The target is the plasmid stabilization protein ParE from Mesorhizobium.

Target sequence: MRHELTQPAERDIRDILRNSMQMFGPQQVRSYARIIERGLELVSEDPDRPGSIERDELAAGVRLLHLEIAARRRGGAAHCLYYMKGRLSDETIGVIVVRVLHERMEPRHRVIRALKNVARAKAGSPEIPDGDEPSSGPGSSFESS

Starting minibinder sequence: EYPRRFFLYDPLSWAEMEELLQEYKEVLKKRRASSSSSRKVLEIALELMEEYLEELRAKYEEYYEEE

A model of the two together, with the target as the first chain:
Amino acid sequence: MRHELTQPAERDIRDILRNSMQMFGPQQVRSYARIIERGLELVSEDPDRPGSIERDELAAGVRLLHLEIAARRRGGAAHCLYYMKGRLSDETIGVIVVRVLHERMEPRHRVIRALKNVARAKAGSPEIPDGDEPSSGPGSSFESS
Amino acid sequence: EYPRRFFLYDPLSWAEMEELLQEYKEVLKKRRASSSSSRKVLEIALELMEEYLEELRAKYEEYYEEE
């Protein structure tokens, strides 16, 4: 089946790859991007595949796949895909990749917030950040930059 | 293993970066044809490599003046 990334998941991947560029250079970026791509393929082919882990305590239907499985090398990855089945933007049933988090990150609040963004998008509501209305914002107009 | 800062500040790696970009663009073209659903990851990596190349070009022009 197909997959889609939430905006937080896309930013997670961008941050991971940017860090790889800074730490190890473009060859590692290419290598790690392929590992992530492979992980996305694995969960799209079989969301319930062996090696994936139920994480229903985060939210109903959420599963985890550690990217080391996609890397097929010892120590080849340190990040986890958090995903679930759901209706995609083209109305087909597929895999929604909610977040991509380092294995040492606490996932609960990060996953929950990303799922709220997915629910708002499906309802046709714009993704509006709660709260940071800059009627006299503490720094500057964060949004203008 | 491979020197990381070598890519950032070595003018001789410029041509290698452009070759890597071209290879990656060809990979991306093949992924579009195969309708791979993971194409977004490769696009993000390409964007980062392009940004990196533009930074190198800017530093080159600043360091070596004009051409």

Every structure and outcome here is a computed prediction, and no binding has been measured.

The first mutant changes the binder's arginine 4 to isoleucine. Modelled with the target, it seems to bind about as well as the starting design. Arg4 lies in a loop and only grazes the target's Met23 and Phe24, while Ile4 makes no lasting contact, so there appears to be little to lose. The starting sequence remains the working design.

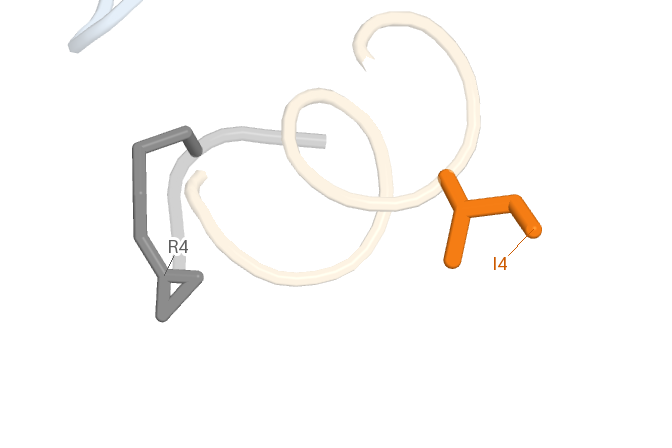
Arginine 4 to isoleucine, with the old binder laid onto the new pose and no target residue near enough to draw; close-ups show old side chains in gray, new ones in orange and target residues in blue. Each close-up shows one of several predicted models, with close polar atoms joined by dashes; some don't hold up in repeat predictions, and the text doesn't count them.

Changing lysine 40 to arginine and tyrosine 52 to glycine, both in the binder's second helix, is predicted to improve binding. Arg40 keeps the lysine's packing and salt bridge with the target's Glu10, though it also brings its charge near the target's Arg14. Gly52 gives up most of the tyrosine's contact with the target's Met21. These contacts do not explain the gain, and neither mutation can be credited alone. Both enter the working design.

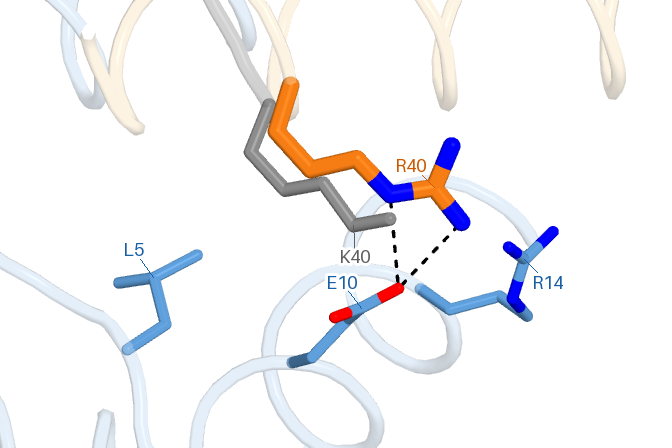
Lysine 40 to arginine, with the target's Leu5, Glu10 and Arg14.

Serine 38 to glutamine, paired with glutamate 47 to aspartate, seems to hurt predicted binding. On the second helix, Gln38 still rests against the target's Glu37 but lacks the serine's backbone hydrogen bond to His3. Asp47 loses the salt bridge to the target's Arg14, plausibly because aspartate is a carbon shorter than glutamate and cannot reach. Both mutations are dropped.

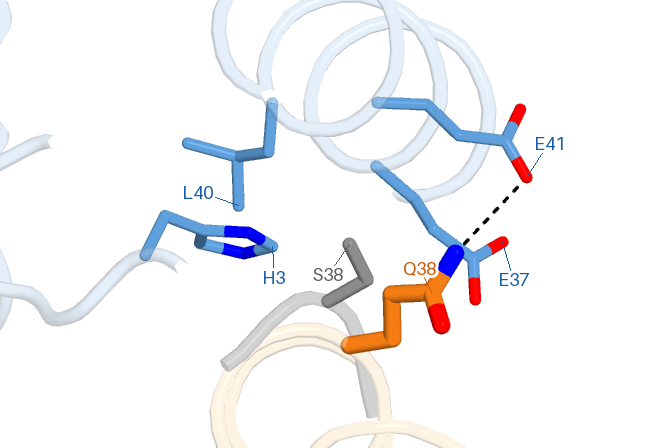
Serine 38 to glutamine, with the target's His3, Glu37, Leu40 and Glu41.

The mutant with tyrosine 24 to phenylalanine and alanine 45 to proline is modelled as a weaker binder. In the first helix, Phe24 lies against the target's Arg30 just as the tyrosine does. In the second, Pro45 presses on the target's Val29 and Ala33, which alanine only brushes, and the binder's Met49 shifts from Val29 to Met21. Proline lacks the backbone hydrogen that a helix needs, making it the likelier culprit, but the pair is not separated. Neither is kept.

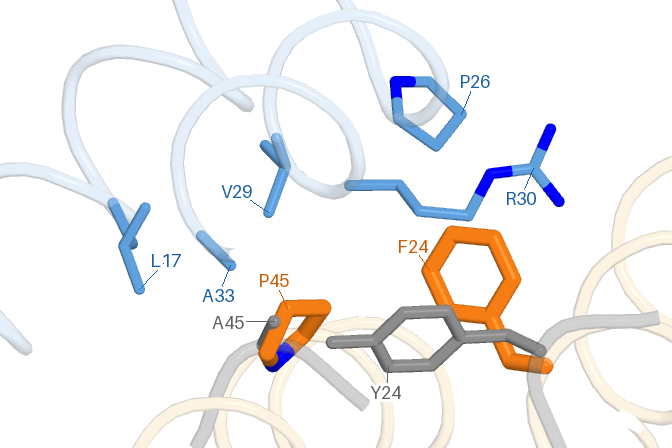
Alanine 45 to proline and tyrosine 24 to phenylalanine, with the target's Leu17, Pro26, Val29, Arg30 and Ala33.

Leucine 8 to glutamate, together with methionine 49 to alanine, is expected to impair binding severely. Leu8 sits in a loop with no regular target contact, whereas Met49 reaches from the second helix to the target's Pro26 and Val29. The mutant has no reliable modelled placement, so its contacts cannot be read. Cutting back the methionine may strip away useful nonpolar packing, though the added charge could also matter. The working design stays as it is.

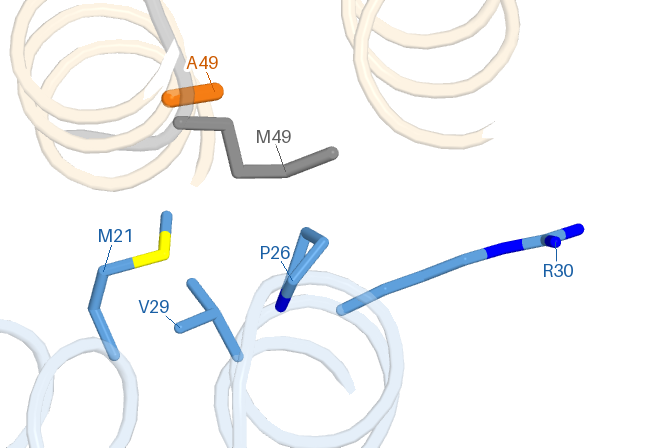
Methionine 49 to alanine, with the target's Met21, Pro26, Val29 and Arg30.

Changing serine 38 to valine and leucine 42 to valine seems to do nothing for predicted binding. Val38 loses the backbone hydrogen bond to the target's His3 but lies against Leu40 as well as Glu37. The shorter Val42 keeps the target's Glu37 and lets go of Ala33. New contacts elsewhere, including a hydrogen bond from the binder's Tyr24 to Glu37, may offset these losses. The mutations are set aside, but they suggest that the bond to His3 is dispensable.

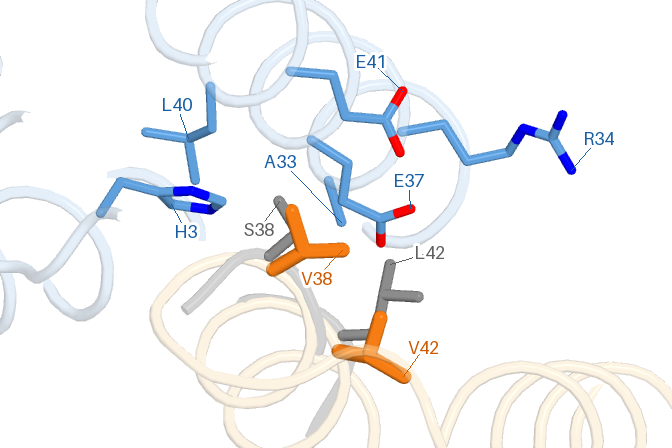
Serine 38 to valine and leucine 42 to valine, with the target's His3, Ala33, Arg34, Glu37, Leu40 and Glu41.

The mutant carrying phenylalanine 7 to methionine and arginine 40 to glutamate appears to bind more weakly in the model. Phe7, in a loop, only skims the target's Met23, Phe24 and Gly25, while Arg40 forms a salt bridge with Glu10. The new complex is too uncertain to inspect. Reversing the charge would put one acid beside another, a reasonable explanation that the double mutant cannot prove. Both mutations are discarded.

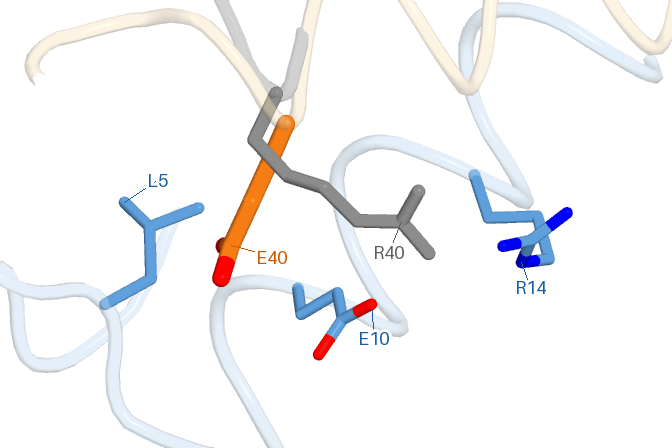
Arginine 40 to glutamate, with the target's Leu5, Glu10 and Arg14.

Isoleucine 44 to glutamate with leucine 48 to tryptophan is predicted to weaken binding greatly. These positions lie a turn apart on the second helix, where Ile44 packs against the target's Glu10 and Arg14, and Leu48 against Leu17 and Arg18. No dependable arrangement emerges for the mutant. An acid near Glu10 and a bulky ring in place of leucine could each disturb the fit. The working design is unchanged.

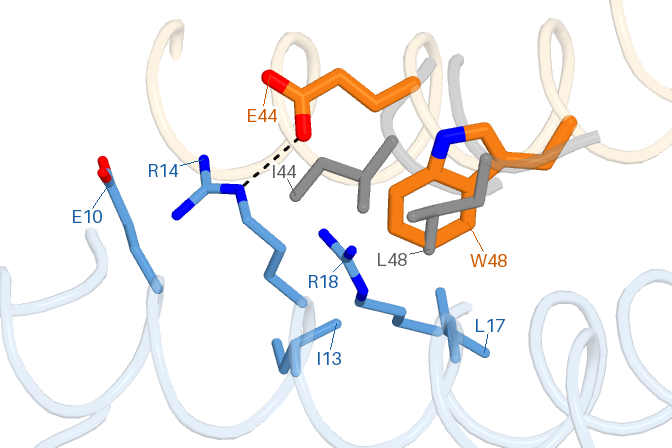
Leucine 48 to tryptophan and isoleucine 44 to glutamate, with the target's Glu10, Ile13, Arg14, Leu17 and Arg18.

The change of serine 37 to glycine seems to leave predicted binding where it is. Ser37, on the second helix, touches His3 and Leu5 of a target strand and hydrogen bonds to the His3 backbone. Gly37 loses the packing but bonds to His3 through its own backbone, which may be why the side chain can be spared. The working design retains serine.

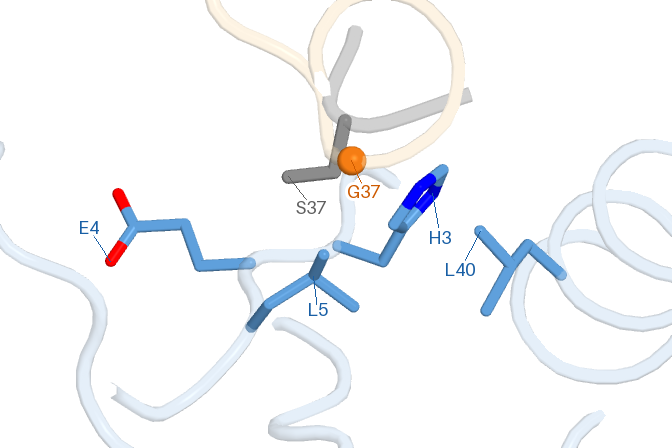
Serine 37 to glycine, with the target's His3, Glu4, Leu5 and Leu40.

The leucine 48 to valine mutant is modelled as a stronger binder. Val48 keeps the contacts with the target's Leu17 and Arg18 and adds Met21. Elsewhere, the binder's Ile44 gains the target's Ile13, and its Tyr9 gains Pro26. A smaller side chain making wider contact suggests that the helix can now settle more snugly against the target. Val48 joins the working design.

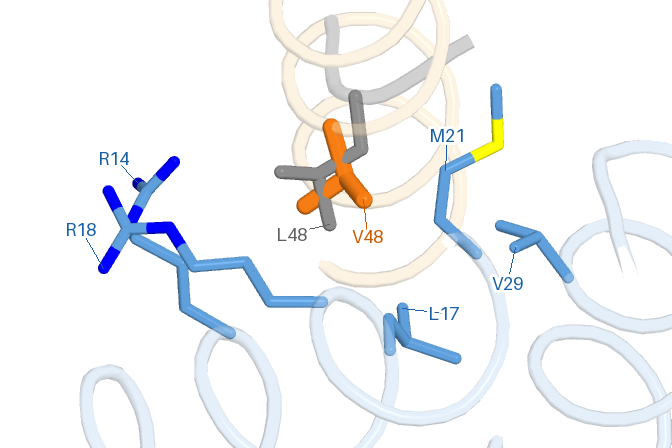
Leucine 48 to valine, with the target's Arg14, Leu17, Arg18, Met21 and Val29.

Valine 41 to tyrosine plus isoleucine 44 to tryptophan probably impairs binding, according to the prediction. Val41 nestles among the target's Ile13, Ala33 and Ile36. Tyr41 keeps Ile13 but trades the others for Leu5 and Leu40, and Trp44 likewise swaps Ile13 for Leu5. The binder's loop residues Leu8 and Tyr9 also lose contacts. The rings may be too large for the spaces that the branched side chains fill, and neither is carried forward.

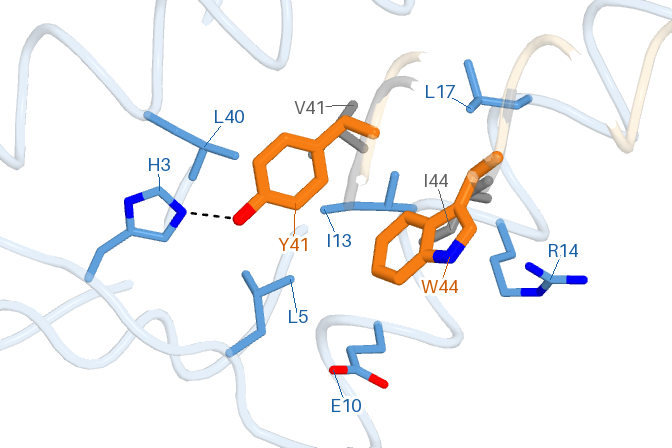
Valine 41 to tyrosine and isoleucine 44 to tryptophan, with the target's His3, Leu5, Glu10, Ile13, Arg14, Leu17 and Leu40.

Changing leucine 12 to lysine and valine 48 to phenylalanine seems to hurt predicted binding badly. In the loop, Lys12 loses the leucine's contact with the target's Pro26, and the binder's Leu8 and Tyr9 lose contacts too. Phe48 keeps the valine's partners and adds the target's Arg14, so touching more is no guarantee of a gain. Crowding at 48 would fit the tryptophan and valine results, although Lys12 may share the blame. Both are rejected.

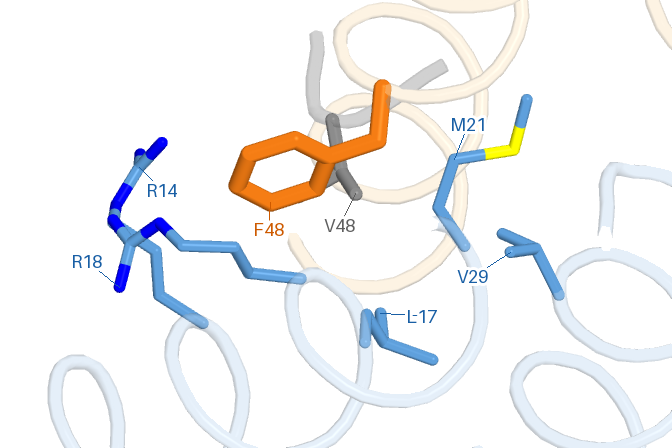
Valine 48 to phenylalanine, with the target's Arg14, Leu17, Arg18, Met21 and Val29.

The valine 41 to serine mutant comes out of the modelling as a weaker binder. Ser41 still touches the target's Ile13 but no longer reaches Ala33 or Ile36, and it brings a hydroxyl to a nonpolar patch. Tyrosine loses those same partners, which suggests that the site prefers a hydrophobic side chain of about valine's size. Val41 stays.

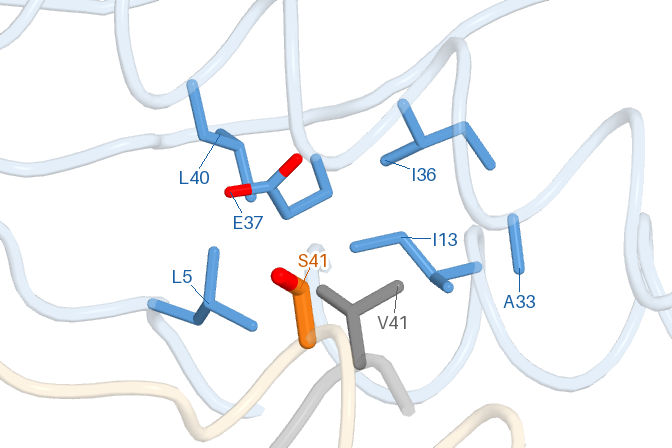
Valine 41 to serine, with the target's Leu5, Ile13, Ala33, Ile36, Glu37 and Leu40.

Leucine 20 to aspartate is expected to make little difference to binding. Leu20, in the first helix, rests on the target's Pro26 and Gln27, whereas Asp20 only brushes Gln27 and Arg30. Some loop contacts also disappear, while the binder's Ser38 gains a backbone hydrogen bond to the target's His3. The leucine's packing apparently contributes little, but with no gain the working design keeps it.

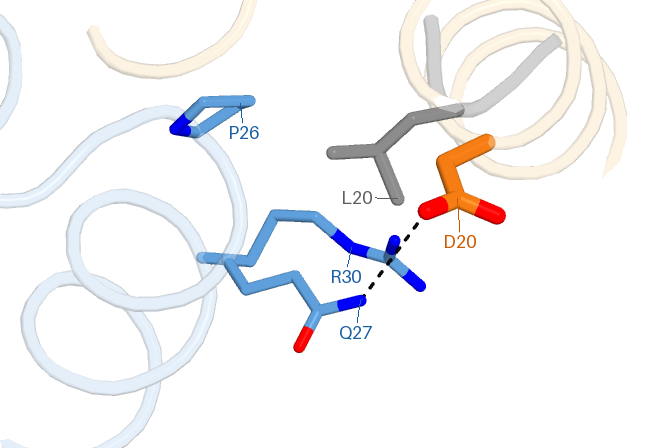
Leucine 20 to aspartate, with the target's Pro26, Gln27 and Arg30.

The change of glutamate 51 to glutamine seems to have no real effect on predicted binding. Removing this charge from the second helix breaks the salt bridge with the target's Arg18. That bridge may be worth little, or new packing, such as the binder's Leu53 on the target's Met21, may compensate. Glu51 is retained.

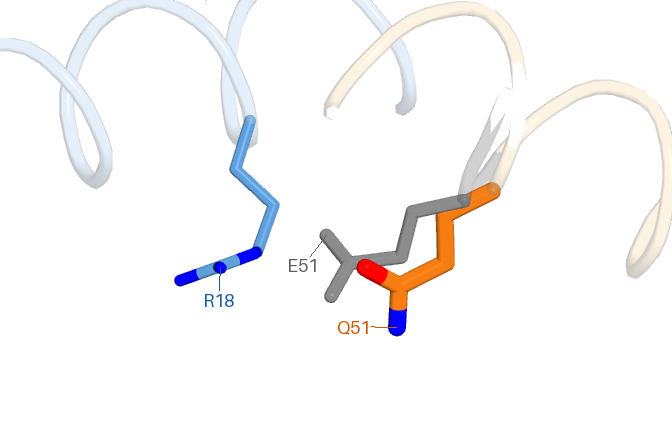
Glutamate 51 to glutamine, with the target's Arg18.

The serine 38 to threonine mutant is modelled as binding much like the working design. Either side chain lies against the target's Glu37, and the extra methyl group finds no new partner. Together with the earlier valine mutant, this suggests that the position accepts various small residues. Ser38 remains.

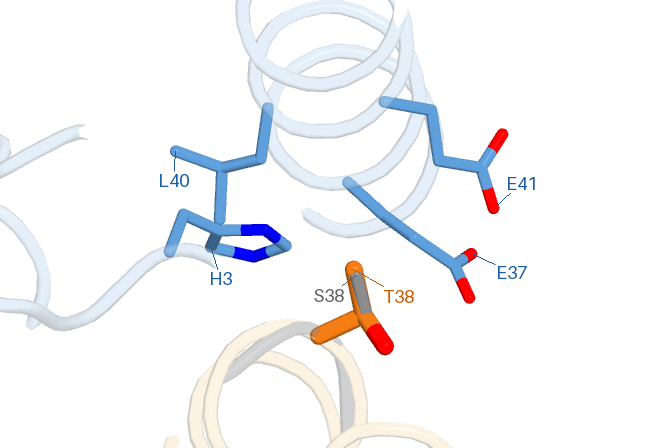
Serine 38 to threonine, with the target's His3, Glu37, Leu40 and Glu41.

Serine 34 to glutamine with alanine 45 to glycine is predicted to improve binding greatly. Position 34, in the first helix, has no persistent target contact before or after. Gly45 only grazes the target's Leu17 and Val29, and loses the alanine's faint touch on Ala33. The gains appear elsewhere: the binder's Arg31 packs against the target's Glu37, Ser38 hydrogen bonds to that same glutamate, and Leu12 meets Gln27, while Leu8 and Tyr9 shed contacts. Removing a methyl group may let the helix sit closer, but the local contacts do not establish this, and Gln34 could contribute. Both mutations enter the working design.

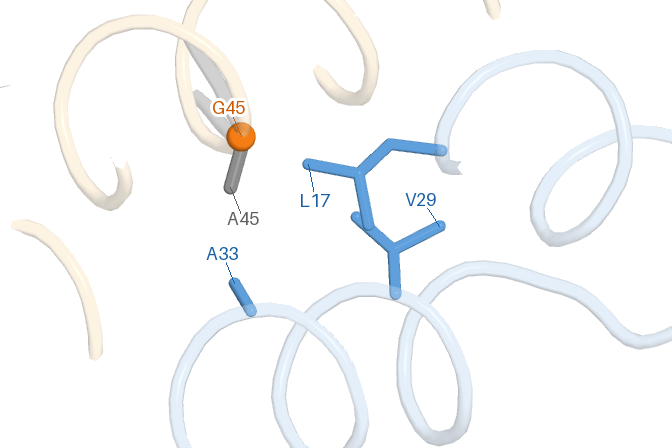
Alanine 45 to glycine, with the target's Leu17, Val29 and Ala33.

This mutant is the best design overall, with a confidently modelled interface and far better predicted binding than the start. It carries Gln34, Arg40, Gly45, Val48 and Gly52.

Final sequence: EYPRRFFLYDPLSWAEMEELLQEYKEVLKKRRAQSSSSRRVLEIGLEVMEEGLEELRAKYEEYYEEE

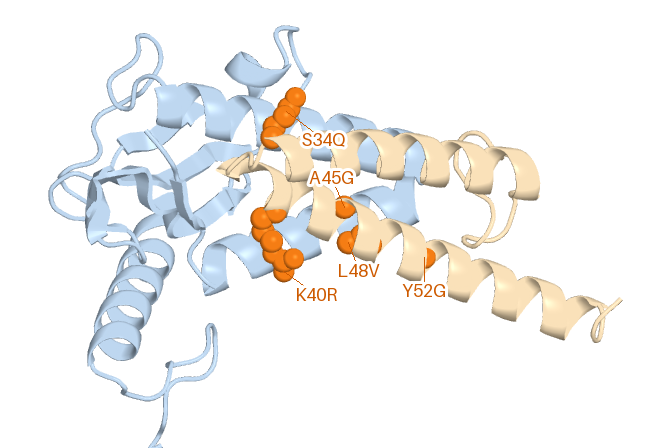
The final complex, with the target in pale blue, the binder in pale orange and the side chains that differ from the start as orange spheres.

Against this target, the predictions favor a closely fitting second helix with modest nonpolar side chains. The binder's Val41 fills the patch formed by the target's Ile13, Ala33 and Ile36, Ile44 lies against Glu10, Ile13 and Arg14, and Val48 meets Leu17, Arg18, Met21 and Val29. Met49 extends this surface to the target's Pro26. The clearest lessons come from single mutations: valine is preferred over serine at 41 and over leucine at 48. Glycine at 45 and 52 also features in improved designs, though only alongside other mutations.

Around that core, the predictions favor a positive residue at 40 facing the target's Glu10 and, more tentatively, a full-length glutamate at 47 facing Arg14. In the first helix, Glu23 and Arg31 form salt bridges with the target's Arg30 and Glu37, but their importance is untested. Binder positions 4, 20, 37, 38 and 51 tolerate at least some change. The choices to avoid, mostly inferred from double mutants, are aromatic rings at 41, 44 or 48, acids at 40 or 44, proline at 45, and trimming 41 to serine or 49 to alanine.